# Side-chain chemistry at a minibinder interface with a DUF7674 family protein

The target is a DUF7674 family protein from Sphingobacterium.

Target sequence: MKKLNYVRASYYIAQHFSAIRMEVKQLRRQRNFAGVLQALINHLRELQTLGDLDLISRHLNYLGRIHAKGNAYVQYLMENLFVRSLRSFQRLVSPEAWQELYRKMPKLFIAVYEKQINEQRIQII

Starting minibinder sequence: MTKAKKMRKIIRETASEIRKLAKEAEKSGDIEDFIDNAEFELKDMKQDLRDVAESPESDDDEEDED

The predicted pose of the binder on its target:
């Protein structure tokens, strides 16, 4: 199976997240995948105010599939921008909501998230 | 801007993007990637044109010339 480059990843993201399709299209054409990921982060923060945890969980699992199929560049940016942003997302939701989202989260996202947290804790000296 | 004018703009911008993708494929040598991305741009253009056609307000008087 051919790995997703950022152009195709951006196309699939726009199809799945129709509310930000035009913003994603503009950023894709600017060759700005970091901007696409920031638009996703912002969109999820807006969605959490609606309280539909099931929708957010479905979106996270869709993005987990994009990450798993992505080439190195796509994976690198998704891990270092999108997954890293989940720490601040955690602070926006109740502990109960976070635990439910975390339980359903893609396994690779969890692995990356835990590694990022552990790396920050180890930097004591 | 009229619907016809919006549609012509969408077509021009899509063609410009496909030409840019072709130039990038010339440098990379990945022709299959270009064909796939061009197909994607054409599908995206179709959706944009459909959205314009279905928009609730349309200016139906004077069309601007090119």

All structures and binding outcomes described here are computed predictions, with no affinity measurements behind them.

## The two binder helices

The first variant, p.Phe40Leu + p.Asp48Gln, is expected to weaken the complex greatly relative to the starting design, which remains the baseline. On binder helix 2, Phe40 packs against target Tyr11, and its leucine replacement also reaches Val7 and Arg8. Neutral Gln48, however, gives up the aspartate's salt bridges to target Arg21 and Lys25. The pose shifts, placing binder Lys43 near the like-charged target Arg8. Lost charge pairing is a plausible cause, although the two mutations cannot be separated.

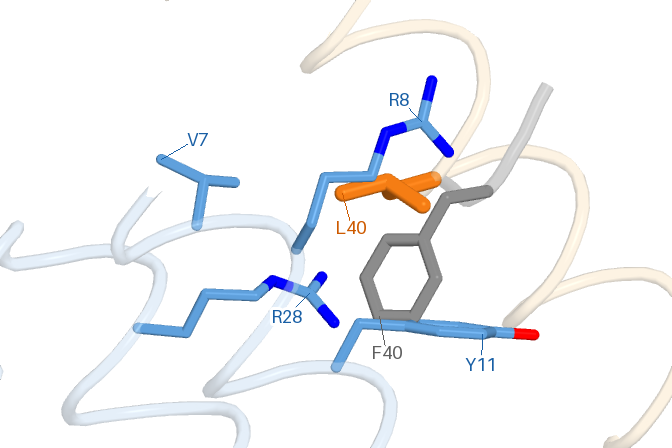
The p.Phe40Leu site with target Val7, Arg8, Tyr11 and Arg28; close-ups show the old side chain in gray, the new one in orange and target residues in blue. Here and below, any dashes link polar atoms that lie close in one sampled model; the description keeps to bonds found in a majority of the models.

For p.Glu13Asp + p.Asp51Leu, the predicted bottom line is essentially unaffected binding, so the baseline stays. Position 13, on helix 1, only grazes target Arg29 with either acid. Leu51, on helix 2, loses the salt bridge to target Arg21, while binder Gln47 gains a hydrogen bond to target Gln15. The lost bridge appears dispensable, perhaps because binder Asp44 and Asp48 also pair with that arginine.

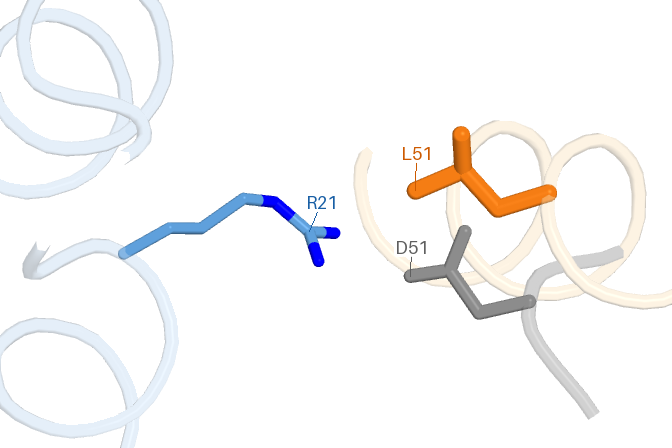
The p.Asp51Leu site with target Arg21.

With p.Lys20Glu + p.Glu24Arg, predicted binding deteriorates sharply, and the pair is discarded. In the baseline, these helix 1 residues face target Arg31: Lys20 brushes it and Glu24 forms a salt bridge. The variant has no reliable pose. An arginine at 24 would replace attraction with repulsion, and the new acid at 20 apparently cannot compensate.

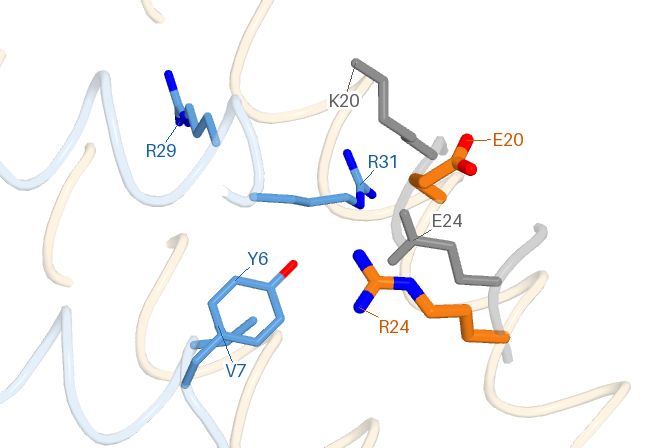
The p.Lys20Glu + p.Glu24Arg sites with target Tyr6, Val7, Arg29 and Arg31.

In terms of modelled binding, p.Glu32Lys + p.Asp44Arg is a long step backward from the baseline and is not kept. Binder Glu32 makes only glancing contact with target Lys2, but Asp44, also on helix 2, forms salt bridges with target Arg21, Lys25 and Arg28. No dependable pose emerges after the charge reversals. Placing an arginine among these positive side chains is the likelier problem.

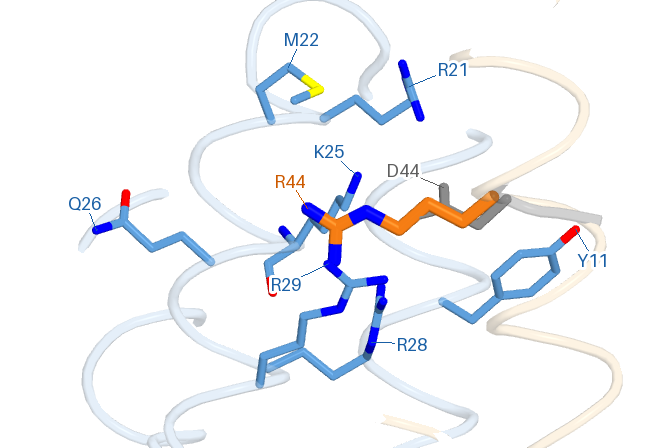
The p.Asp44Arg site, laid onto the baseline pose, with target Tyr11, Arg21, Met22, Lys25, Gln26, Arg28 and Arg29.

## The target surface around Arg8 and Tyr11

If p.Ser16Gln + p.Asn37Asp is tested, it is predicted to come out ahead, and it becomes the baseline. Position 16, on helix 1, has no stable target contact before or after. On helix 2, Asp37 keeps the asparagine's packing against target Val7 and adds a salt bridge to Arg8 and a hydrogen bond to Asn5, which binder Asp33 relinquishes. Adding negative charge with almost no change in shape probably explains the gain, though Gln16 is not tested alone.

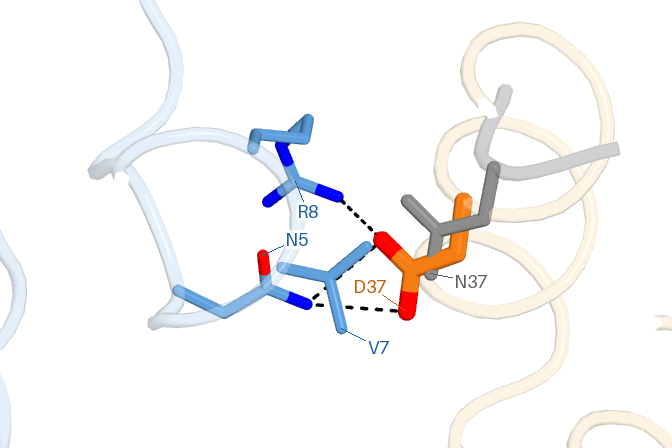
The p.Asn37Asp site with target Asn5, Val7 and Arg8.

The single mutation p.Asp36Leu is computed to be favorable for binding and joins the baseline. Asp36, on helix 2, forms a salt bridge with target Lys2 and packs against Arg8; leucine packs against both. Lysine and arginine have hydrocarbon stems beneath their charged tips, and leucine may cover these well while the neighboring binder Asp33 and Asp37 supply the negative charge.

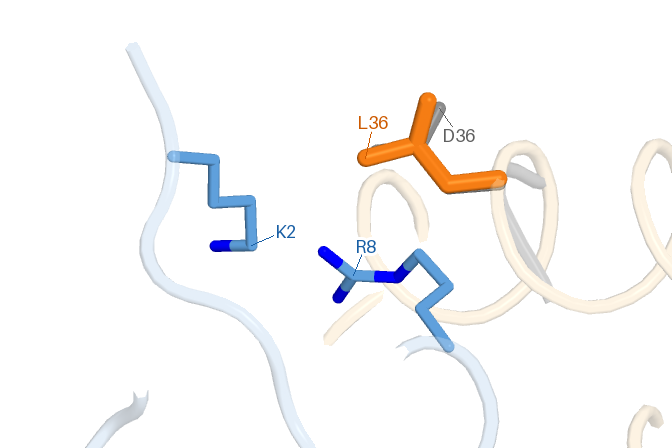
The p.Asp36Leu site with target Lys2 and Arg8.

The variant p.Phe40Ala + p.Asp44Glu is expected to strengthen the complex, and both mutations are carried forward. Phe40, by now packed against target Arg8, Tyr11 and Tyr12, gives way to an alanine that touches only Tyr11. Glu44 retains salt bridges to target Arg21 and Arg28 and packing against Tyr11 and Lys25, but loses the Lys25 bridge and a backbone hydrogen bond to Arg21. Binder Thr14 gains a hydrogen bond to target Arg29. The contacts do not readily explain the improvement; less bulk beside a longer acid may let the helix settle better.

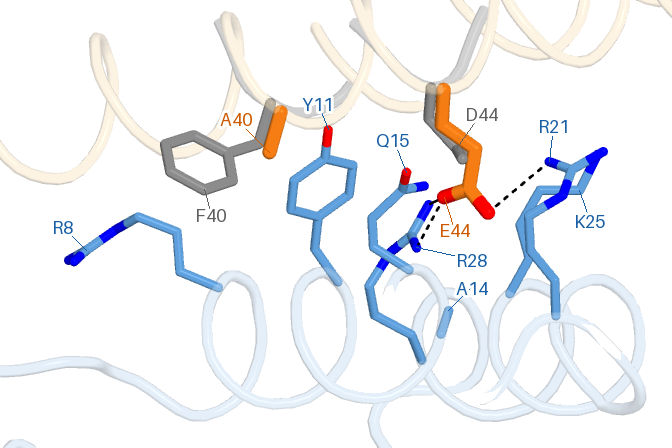
The p.Phe40Ala + p.Asp44Glu sites with target Arg8, Tyr11, Ala14, Gln15, Arg21, Lys25 and Arg28.

The prediction for p.Lys20Arg + p.Leu36Tyr comes down to much poorer binding, and neither mutation is retained. Binder Arg20 brings its positive charge close to target Arg31, which the lysine only skims. Tyr36 packs against target Arg8 but loses leucine's contact with Lys2. New contacts form with target Tyr11, while hydrogen bonds to Asn5 and Arg29 disappear. Repulsion, a poorly fitting ring or both could be responsible.

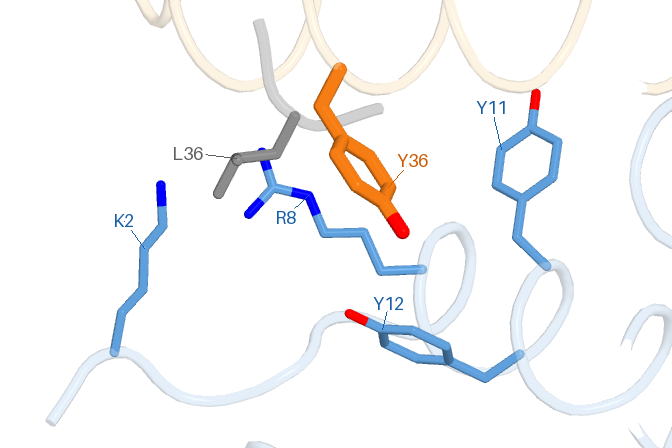
The p.Leu36Tyr site with target Lys2, Arg8, Tyr11 and Tyr12.

For the p.Ala40Met + p.Glu41Trp variant, computed binding deteriorates severely, leaving the baseline in place. Ala40 normally rests against target Tyr11, and its helix 2 neighbor Glu41 forms salt bridges with target Arg28 and Arg29. The variant cannot be placed with confidence. Both replacements add bulk and tryptophan removes a charge, suggesting crowding together with lost attraction.

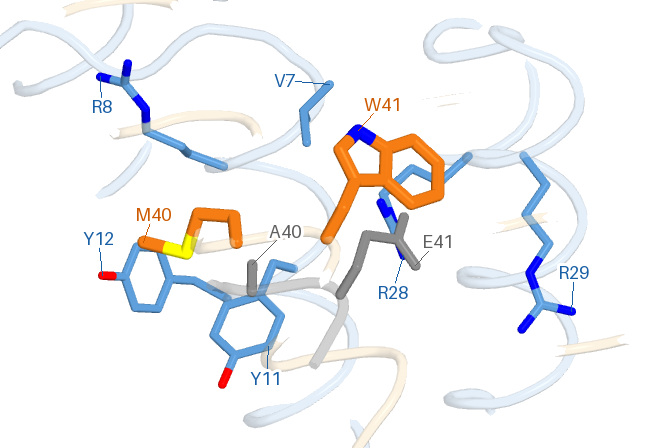
The p.Ala40Met + p.Glu41Trp sites with target Val7, Arg8, Tyr11, Tyr12, Arg28 and Arg29.

In predicted binding, p.Asp37Asn + p.Glu41Trp is a major retreat from the baseline and is dropped. It removes the binder charges that pair with target Arg8, Arg28 and Arg29, and again the pose is uncertain. Asn37 is compatible with a defined pose in the starting design, so suspicion falls mainly on Trp41, which this variant shares with the previous one.

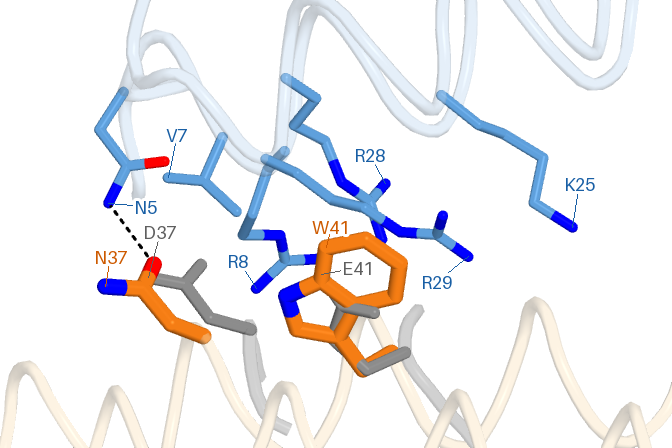
The p.Asp37Asn + p.Glu41Trp sites with target Asn5, Val7, Arg8, Lys25, Arg28 and Arg29.

## Target Arg31 and binder position 37

The models suggest that p.Glu24Pro, if tested, should come out behind the baseline, so Glu24 stays. The glutamate's salt bridge to target Arg31 is lost, and proline makes no lasting target contact. Proline also lacks the backbone amide hydrogen used in helical hydrogen bonding, so disturbance of helix 1 may add to the cost.

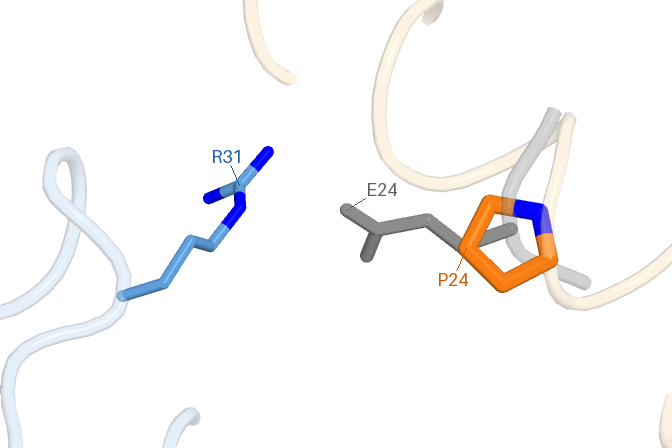
The p.Glu24Pro site with target Arg31.

The pair p.Lys20Tyr + p.Asp37Ile is predicted to be highly unfavorable for binding and is set aside. Binder Tyr20 packs against target Arg31, but Glu24 loses its salt bridge there. Ile37 packs against target Val7, Arg8 and Tyr11, at the expense of the aspartate's Asn5 hydrogen bond and Arg8 salt bridge. At both sites, added packing seems a poor substitute for charge pairing.

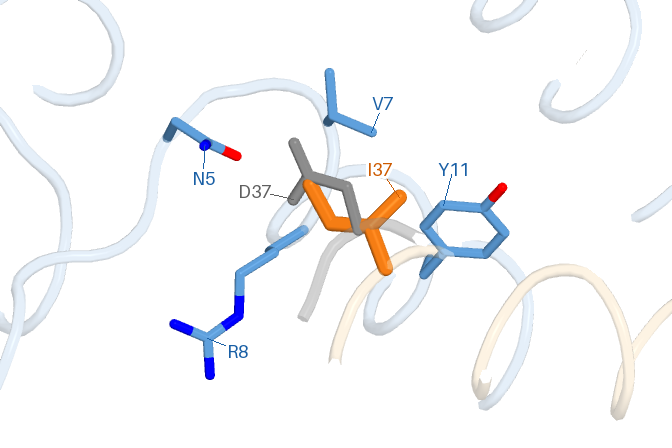
The p.Asp37Ile site with target Asn5, Val7, Arg8 and Tyr11.

The variant p.Glu17Asp + p.Asp37Ser is expected to weaken the complex markedly and is not adopted. On helix 1, the shorter Asp17 pairs with target Arg28 and Arg29 instead of Arg31, and binder Glu41 loses its Arg29 bridge. Ser37 preserves the contacts with target Asn5 and Val7 but not the Arg8 bridge, which binder Asp33 also loses. Hydrogen bonding alone may therefore be insufficient at 37, although the rearrangement around Asp17 could contribute.

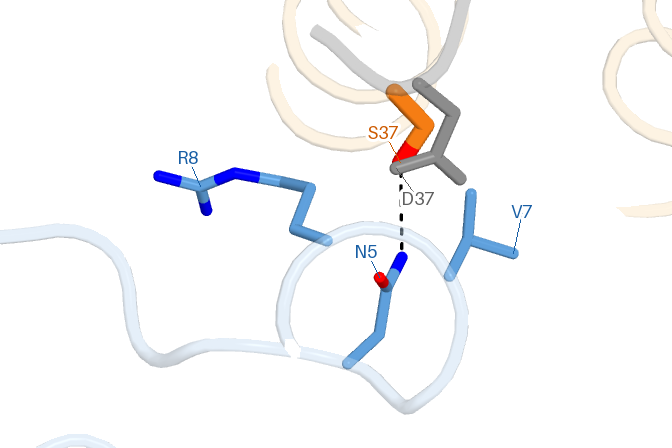
The p.Asp37Ser site with target Asn5, Val7 and Arg8.

## The target cluster from Arg21 to Arg29

The computed verdict on p.Glu44Ile is far poorer binding, and the baseline stands. Binder Glu44 packs against target Tyr11 and Lys25 while pairing with Arg21 and Arg28; with isoleucine, no trustworthy pose is found. A branched hydrocarbon could supply packing but cannot balance the arginines, which points to a need for negative charge here.

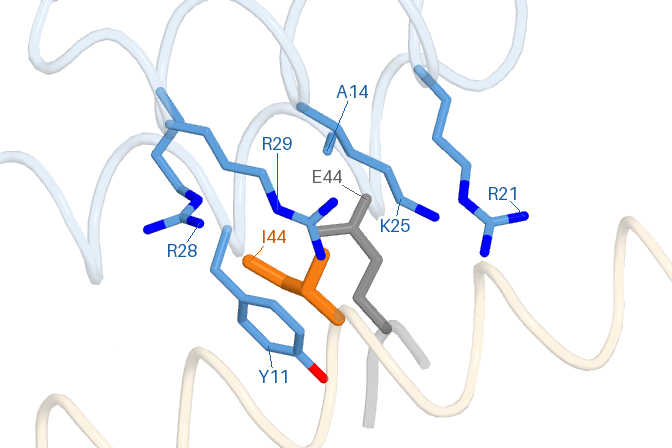
The p.Glu44Ile site with target Tyr11, Ala14, Arg21, Lys25, Arg28 and Arg29.

For p.Leu21Ile + p.Glu41Met, binding to the target is predicted to deteriorate, and the pair is not kept. Binder position 21, on helix 1, has only marginal target contact with either residue. Met41 packs against target Tyr11 and Arg28 in place of the salt bridges to Arg28 and Arg29, and binder Glu17 turns from Arg31 toward those two arginines. This partial compensation, with methionine's flexibility, may explain why the loss is milder than in the Trp41 variants.

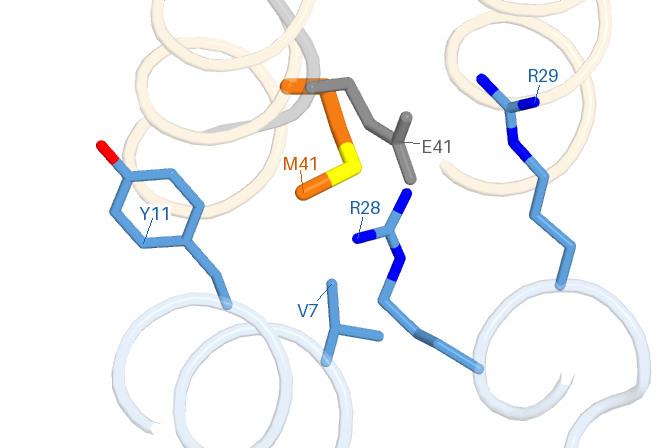
The p.Glu41Met site with target Val7, Tyr11, Arg28 and Arg29.

In terms of expected binding, p.Asp51Met is neither a clear gain nor a clear loss, so Asp51 remains. Methionine gives up the salt bridge to target Arg21 and scarcely contacts it. Together with the Leu51 variant, this isolated change suggests that the bridge contributes little.

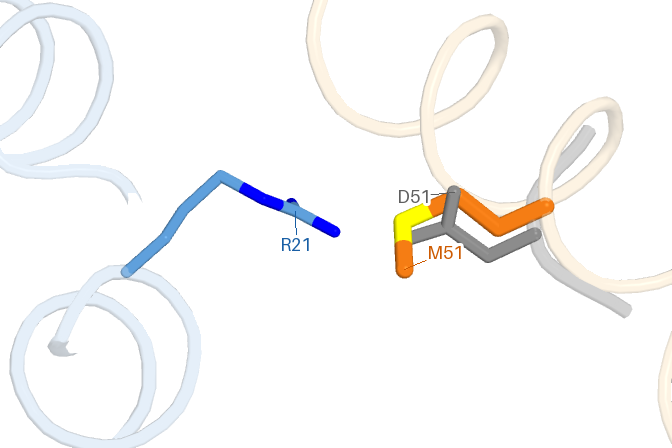
The p.Asp51Met site with target Arg21.

A test of p.Glu44Ala is predicted to put it far behind the baseline, which is unchanged. Alanine cannot reproduce the glutamate's salt bridges to target Arg21 and Arg28, and the pose is unresolved. Since small and bulky nonpolar residues both fare badly here, the missing carboxylate is a better explanation than crowding.

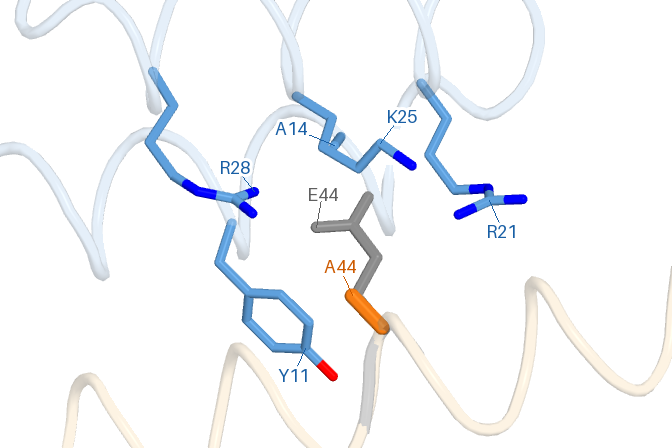
The p.Glu44Ala site, laid onto the baseline pose, with target Tyr11, Ala14, Arg21, Lys25 and Arg28.

The combination p.Glu17Tyr + p.Asp48Glu is modelled as strongly unfavorable for binding and is not carried forward. Binder Glu17 packs against target Arg29 and pairs with Arg31, while Asp48 pairs with target Arg21 and Lys25. The variant has no well-defined pose. Losing the charge at 17 is the more drastic change, but the longer acid at 48 may also fit poorly.

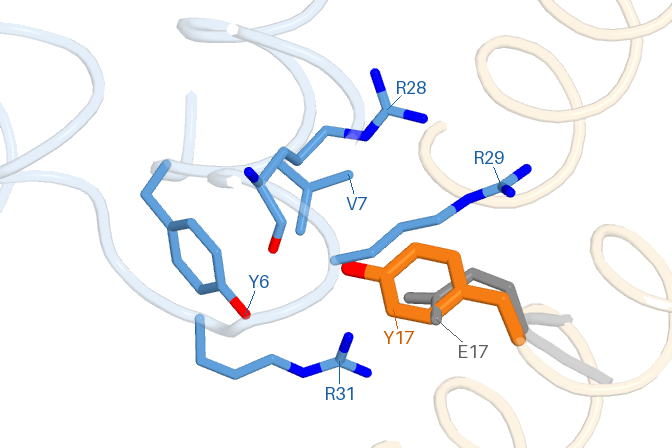
The p.Glu17Tyr site, laid onto the baseline pose, with target Tyr6, Val7, Arg28, Arg29 and Arg31.

## The interface as a whole

The best design carries p.Ser16Gln + p.Asp36Leu + p.Asn37Asp + p.Phe40Ala + p.Asp44Glu. It is predicted to bind far better than the starting design, with a confidently modelled interface.

Final minibinder sequence: MTKAKKMRKIIRETAQEIRKLAKEAEKSGDIEDFILDAEAELKEMKQDLRDVAESPESDDDEEDED

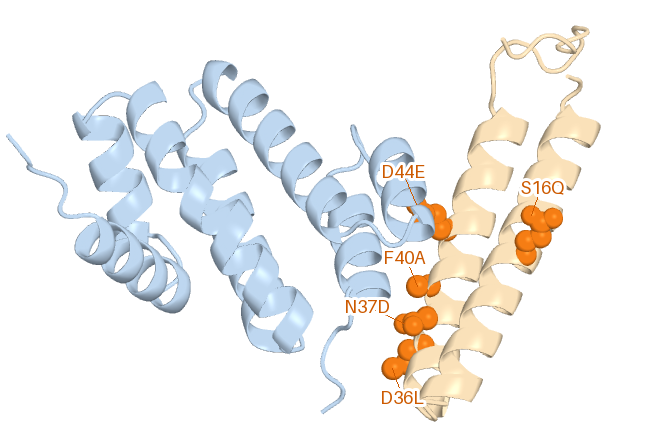
The whole final complex, with the target in pale blue, the binder in pale orange and side chains that differ from the start as orange spheres.

The predictions favor an acidic binder face matched to the target's arginines and lysines. The evidence is strongest for an acid at binder position 44, between target Arg21 and Arg28. Paired mutations also support Asp37 against target Asn5 and Arg8, Glu41 against Arg28 and Arg29, and, less decisively, Asp48 against Arg21 and Lys25. On helix 1, Glu17 and Glu24 are favored as partners for target Arg31.

Nonpolar residues are favored in specific places: leucine at binder position 36, against target Lys2 and Arg8, and alanine at 40, against Tyr11, at least alongside Glu44. Position 51 tolerates leucine or methionine. The predictions argue against arginine at binder positions 24 and 44, proline at 24, and trading the acids at 37, 41 or 44 for neutral side chains, even when these add packing.